# Exploring a minibinder's interface with a ferritin family protein

The target is a ferritin family protein from Candidatus Woesearchaeota archaeon.

Target sequence: MEKEFIEALKYALDFEIKGEKIYRSIAENSEDEFVKNTFNGLADDEVVHEKVIKEYMEGKADFSALQKVTLDPKRFFGTVTEEFKQRAKKHGAELKPFDTGIELEKQSIAYYKEQFGKAKTEEAKKFFEFLIKQEEFHLKTLQEAKDFLGDPENFYVEFERWSLEG

Starting minibinder: SLRRRVRRFARRLVRYNAREFGIDESPDEFEAAVDETTDLVVEAIRAAGFDGDYDDPSLFIPTYMVTAFASLQVVRQRLFQ

This is the structural model for those sequences.
Amino acid sequence: MEKEFIEALKYALDFEIKGEKIYRSIAENSEDEFVKNTFNGLADDEVVHEKVIKEYMEGKADFSALQKVTLDPKRFFGTVTEEFKQRAKKHGAELKPFDTGIELEKQSIAYYKEQFGKAKTEEAKKFFEFLIKQEEFHLKTLQEAKDFLGDPENFYVEFERWSLEG
Amino acid sequence: SLRRRVRRFARRLVRYNAREFGIDESPDEFEAAVDETTDLVVEAIRAAGFDGDYDDPSLFIPTYMVTAFASLQVVRQRLFQ
Repeated sequence: MEKEFIEALKYALDFEIKGEKIYRSIAENSEDEFVKNTFNGLADDEVVHEKVIKEYMEGKADFSALQKVTLDPKRFFGTVTEEFKQRAKKHGAELKPFDTGIELEKQSIAYYKEQFGKAKTEEAKKFFEFLIKQEEFHLKTLQEAKDFLGDPENFYVEFERWSLEG
Repeated sequence: SLRRRVRRFARRLVRYNAREFGIDESPDEFEAAVDETTDLVVEAIRAAGFDGDYDDPSLFIPTYMVTAFASLQVVRQRLFQ
């Protein structure tokens, strides 16, 4: 394994550790169960990314852990229902953590895209492409959660427009 | 029925998310993703203790949101293939 690629994986590991700690801190400091569940789920995903990167650096390329669903729909339904009943606008002050997360995901995506472009082997390209798609999933999750929490009635209106436009 | 409503949401959301991630899927793969998404959401709603009549408008948006997250997870799994 090339020295440059190993250094890129070390930086990737640092991004994932940073992301985990920030997401865990957001969840711990929130009074909102929807926010806690969202950010704890994202933090759990970052822990899996850390493990996969470490194992890849050790020559143990096993991506099966990345296929596990870490955001549990069963937990989300209960918290989403309660948030909607309490009208999420009363919790608008908690939207800033989503902006923090969105920025962090954009930064990691940009870094992994740079490393994808620099990769010299198909294996390395596939690994960074895999990480890019994982972080794009996180970015989409954060964007959807922010839109729901910030204006759940508009979220529903946008869905109805999708249905009509086909 | 709950399953029929969820499946309607799942079809739209799976299609939307597959397009967003650039997945070119066969009709069979699409229907399998819709079925998997539907099963996950129906199980989640019933496990959370919501049983019976889901015509209450206050449940439409929560049901849609859970289906959106479930469809995203199902589409994510197909990116690894």

All structures and changes in binding described here are computational predictions, not measurements.

## 1. L to W at position 72

With L to W at position 72, in the binder's third helix, the modelled interface deteriorates. The leucine rests against the target's F137, K140 and T141, whereas the mutant cannot be placed reliably. Tryptophan may be too bulky here, and the starting design stays.

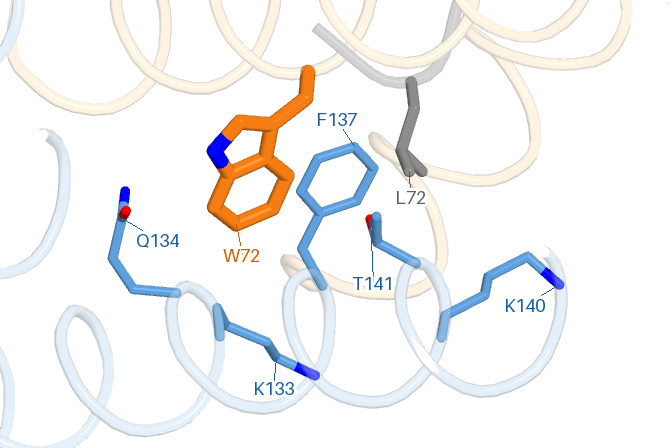
L to W at position 72, with the old side chain in gray, the new one in orange, and target residues including F137, K140 and T141 in blue. Dashes in these pictures mark polar contacts in a single prediction; the discussion ignores those that don't recur across predictions.

## 2. E to W at position 20

Changing E to W at position 20, in the first helix, leaves the modelled interface about the same. A salt bridge to the target's K140 gives way to packing against its E136 and K140. The new packing may offset the lost charge pairing, and the binder keeps E20.

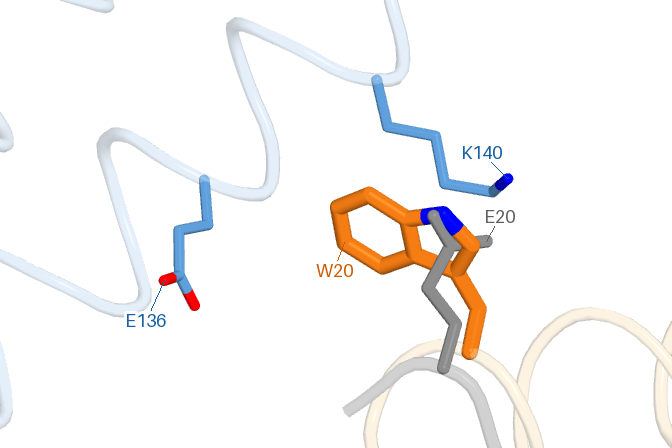
E to W at position 20, beside target E136 and K140.

## 3. F to W at position 80

Near the end of the third helix, F to W at position 80 makes little difference to the modelled interface. Both rings contact the target's F130, while target K133 replaces Q67 as the other partner. Either aromatic seems acceptable, and phenylalanine stays.

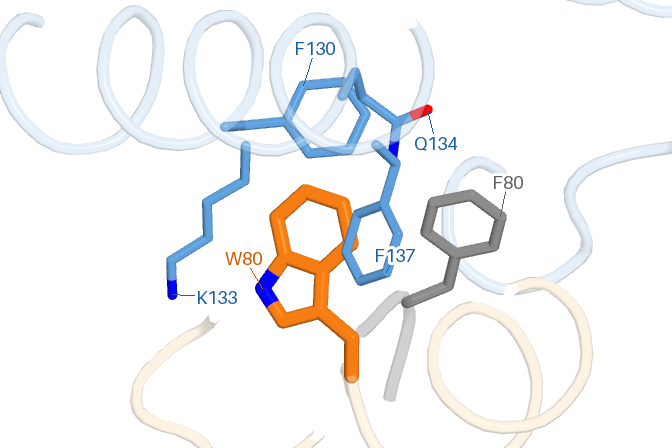
F to W at position 80 near target F130 and K133, with the old binder overlaid on the new pose.

## 4. F to L at position 30

The modelled interface holds steady with F to L at position 30. Neither side chain at this second-helix site makes lasting contact with the target, which probably explains the result. The substitution is not kept.

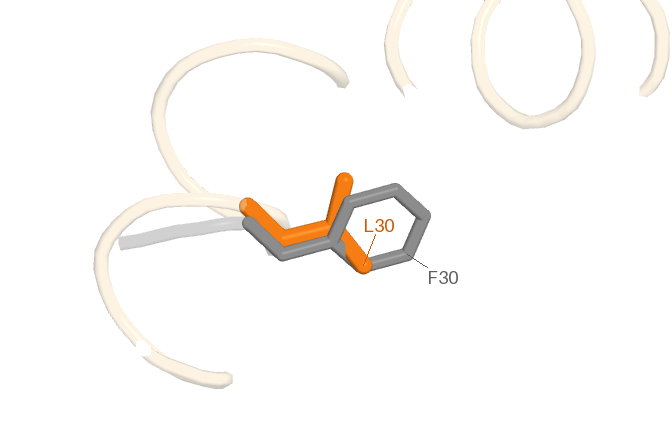
F to L at position 30, with no target residue near enough to show.

## 5. F to P at position 60

Substituting F to P at position 60, early in the third helix, has no clear effect on the modelled interface. Phenylalanine leans on the target's Y156, while proline only grazes it, and some contacts elsewhere disappear. The ring therefore looks dispensable, although it stays in the design.

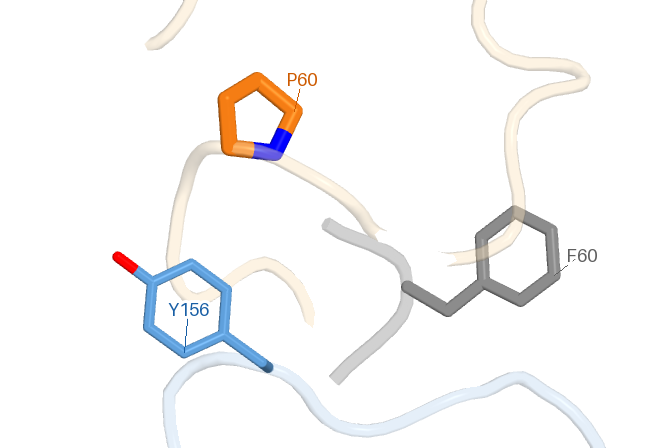
F to P at position 60 beside target Y156, with the old binder overlaid on the new pose.

## 6. S to V at position 58

With S to V at position 58, also in the third helix, the modelled interface is no better or worse. Serine just brushes the target's F84, whereas valine packs against both F84 and K85. However, the binder shifts, and its E20 loses the salt bridge to target K140 and approaches the negatively charged target E136. These effects may cancel, and serine remains.

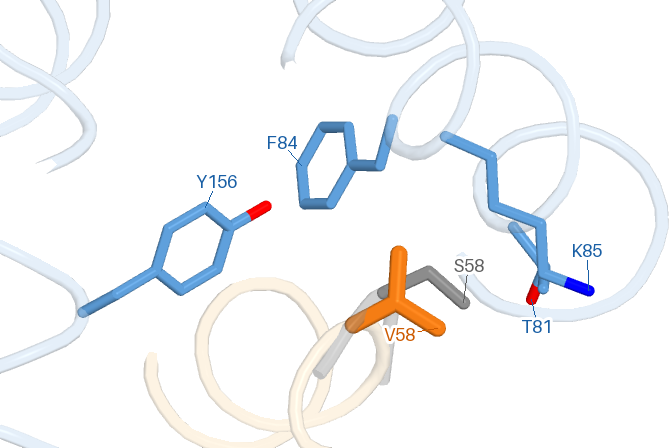
S to V at position 58 near target F84 and K85, with the old binder overlaid on the new pose.

## 7. Q to T at position 73

The modelled interface is essentially unchanged by Q to T at position 73. This third-helix residue trades contact with the target's L71 for its V69, apparently an even exchange of hydrophobic neighbours. The starting sequence is still the best design so far.

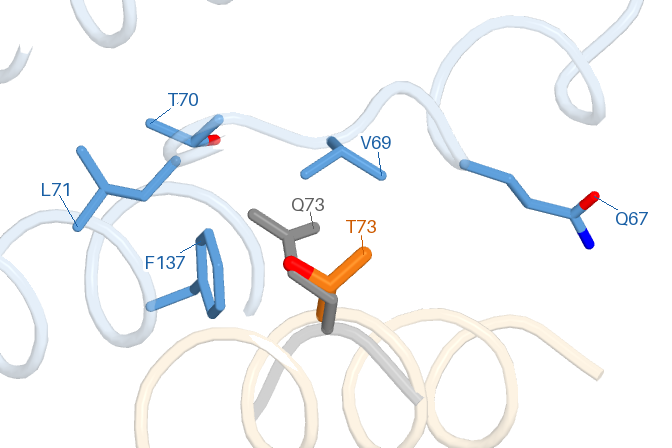
Q to T at position 73, near target V69, T70 and L71.

## 8. Y to L at position 64

With Y to L at position 64, in the third helix, the modelled interface improves. Tyrosine contacts the target's F155 and F159; leucine keeps both and adds Y156. Binder L13 also meets target W162, although binder E20 loses its salt bridge to target K140.

A smaller, wholly nonpolar side chain may settle more easily among these aromatic rings. This mutant becomes the best design so far.

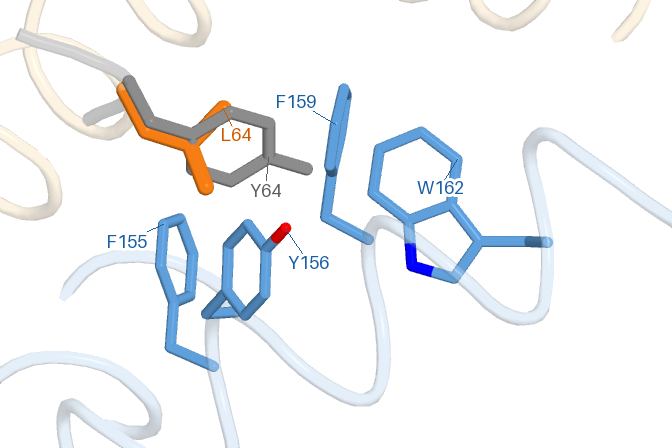
Y to L at position 64, among target F155, Y156, F159 and W162.

## 9. A to L at position 44

In the second helix, A to L at position 44 makes the modelled interface deteriorate. Leucine reaches the same target residues as alanine, P73 and K74, while binder L13 loses touch with target W162 and binder V66 with target V80. The extra bulk may prop the surfaces apart, and alanine is retained.

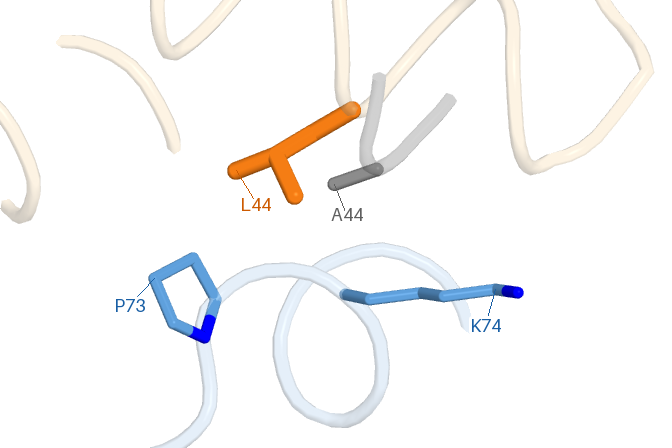
A to L at position 44, beside target P73 and K74.

## 10. L to K at position 72

The mutant with L to K at position 72 has a modelled interface on a par with the best design so far. Lysine preserves leucine's packing against the target's F137 and K140, reaches T141, and forms a salt bridge with E144.

Its slender, flexible chain may fit where tryptophan's rigid rings do not, while the cost of pulling a charge out of water could offset the salt bridge. Leucine stays.

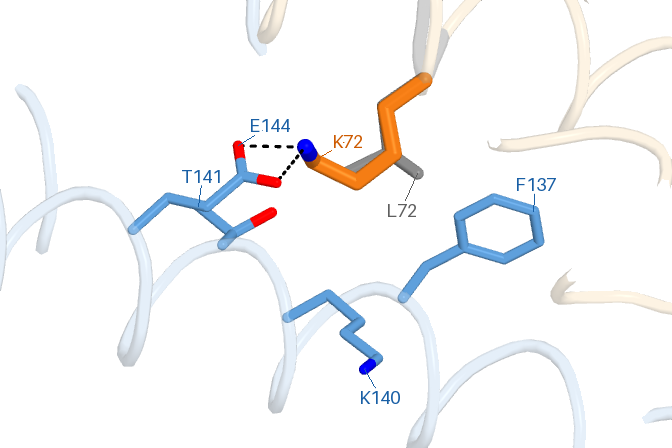
L to K at position 72, with target F137, K140, T141 and E144.

## 11. F to N at position 69

After F to N at position 69, the modelled interface deteriorates sharply. From the middle of the third helix, phenylalanine contacts the target's F76, T141 and A145. The mutant has no dependable predicted placement, so its contacts are unknown. Small, polar asparagine probably cannot fill this largely nonpolar site, and the substitution is dropped.

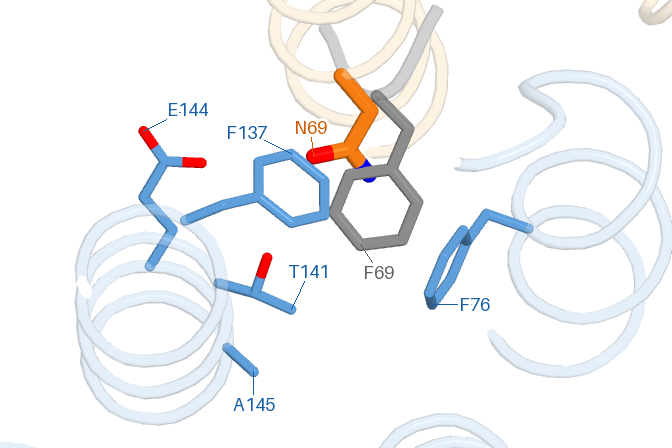
F to N at position 69, near target F76, T141 and A145.

## 12. A to I at position 68

The modelled interface deteriorates with A to I at position 68, next door on the same helix. Alanine hardly reaches the target's E144 and F155, while isoleucine packs against both. Yet contacts vanish elsewhere, including the salt bridge from binder E43 to target K74. The branched side chain may disturb the wider fit, and alanine remains.

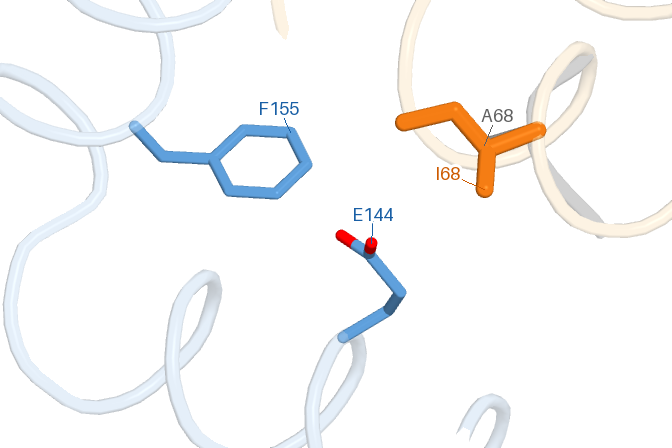
A to I at position 68, beside target E144 and F155.

## 13. Y to R at position 16

Changing Y to R at position 16, in the first helix, improves the modelled interface. Tyrosine hydrogen-bonds to the target's K140 and rests against its W162. Arginine keeps the W162 contact and trades the hydrogen bond for a salt bridge with target E144.

This brings a positive charge near target K140, but binder E20 regains its salt bridge to that lysine. The paired charges plausibly outweigh the repulsion. R16 joins L64 in the best design so far.

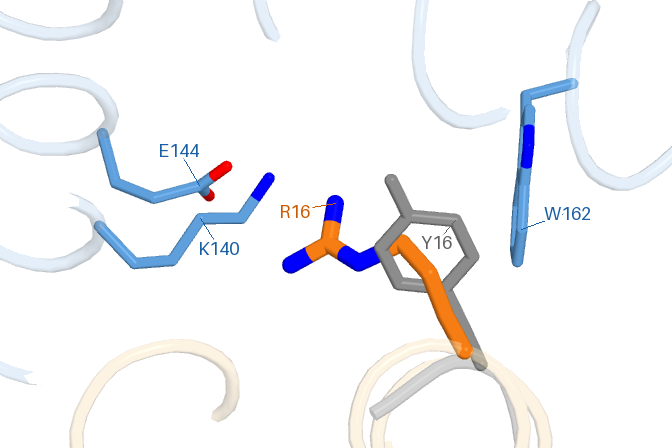
Y to R at position 16, with target K140, E144 and W162.

## 14. A to V at position 70

With A to V at position 70, the modelled interface stays level. At this third-helix site, valine turns a glancing touch on the target's P73 into packing, but binder V66 loses its contact with the same proline. Contacts seem mostly to be redistributed, and the substitution is left out.

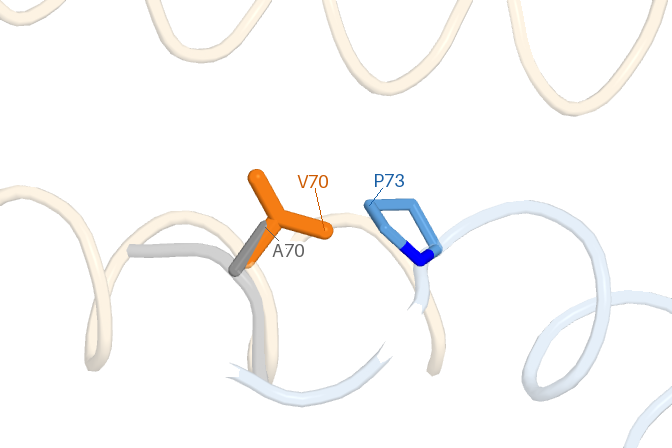
A to V at position 70, beside target P73.

## 15. R to A at position 12

The modelled interface improves with R to A at position 12, in the first helix. Arginine contacts the target's F159 and S163 and forms a salt bridge with E160. Alanine gives up that bridge and sits against target F159 and W162, while binder L13 regains contact with W162.

The short side chain may let the helix nestle against this aromatic surface. A12 is carried forward alongside R16 and L64.

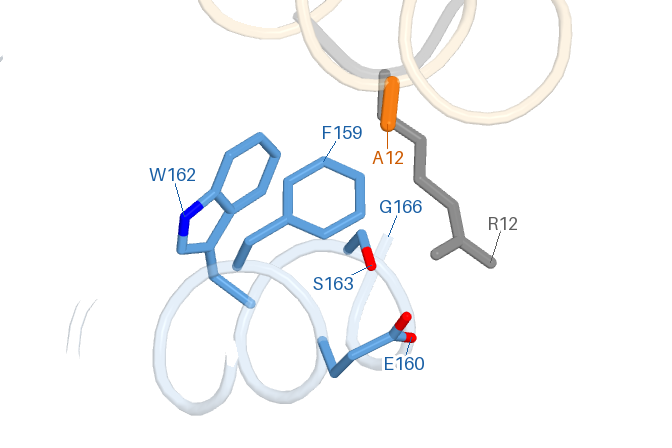
R to A at position 12, near target F159, E160, W162 and S163.

## 16. F to Y at position 50

In the loop between the second and third helices, F to Y at position 50 leaves the modelled interface much as it was. Both rings contact the target's F77, and the other partner switches from target G78 to T81. The added hydroxyl brings no evident benefit, so phenylalanine stays.

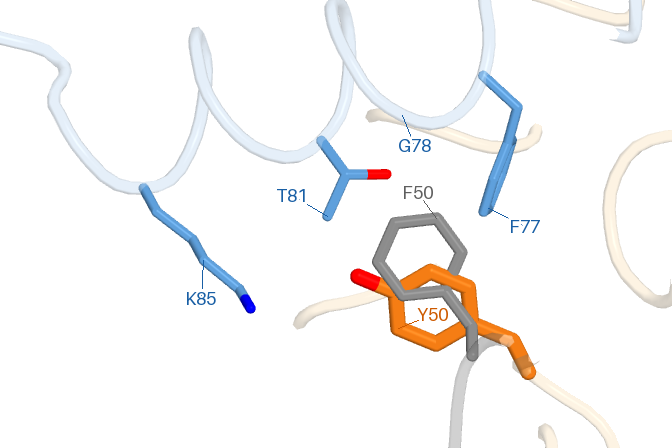
F to Y at position 50, near target F77, G78 and T81.

## What this target wants from a binder

The overall best design combines R to A at position 12, Y to R at position 16 and Y to L at position 64. Its modelled interface improves greatly on the start and is predicted with confidence.

Final sequence: SLRRRVRRFARALVRRNAREFGIDESPDEFEAAVDETTDLVVEAIRAAGFDGDYDDPSLFIPTLMVTAFASLQVVRQRLFQ

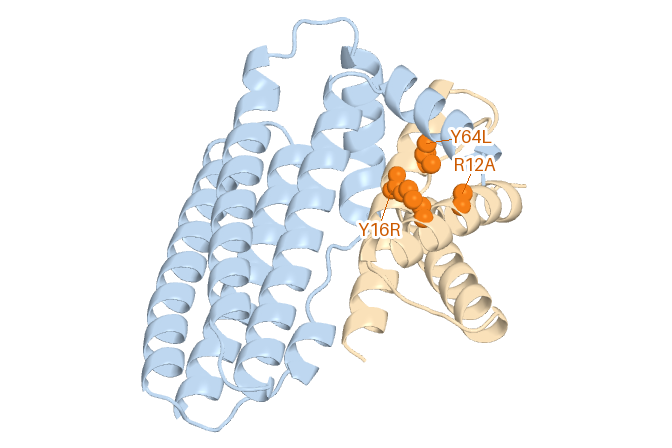
The final complex, with the target in pale blue, the binder in pale orange, and side chains that differ from the start as orange spheres.

The predictions favor a largely hydrophobic face on the binder's third helix. Its F69, which meets target L71, F76 and T141, appears especially important. Leucine suits position 64, against target F155, Y156 and F159, while position 72 accepts leucine or lysine. Binder I61, P62, M65 and V66 extend the packing, and binder R76 pairs with target D45, though these positions are untested.

On the first helix, the predictions favor a small residue at position 12, against target F159 and W162, and arginine at position 16, within reach of target E144. Positions 20, 50, 58, 60, 70, 73 and 80 each tolerate the one alternative tried.

The changes to avoid, as modelled, are a small polar residue at position 69, tryptophan at position 72, and bulky replacements for the alanines at positions 44 and 68. An extra contact or salt bridge does not by itself improve predicted binding, so each substitution is best judged by the fit of the whole interface.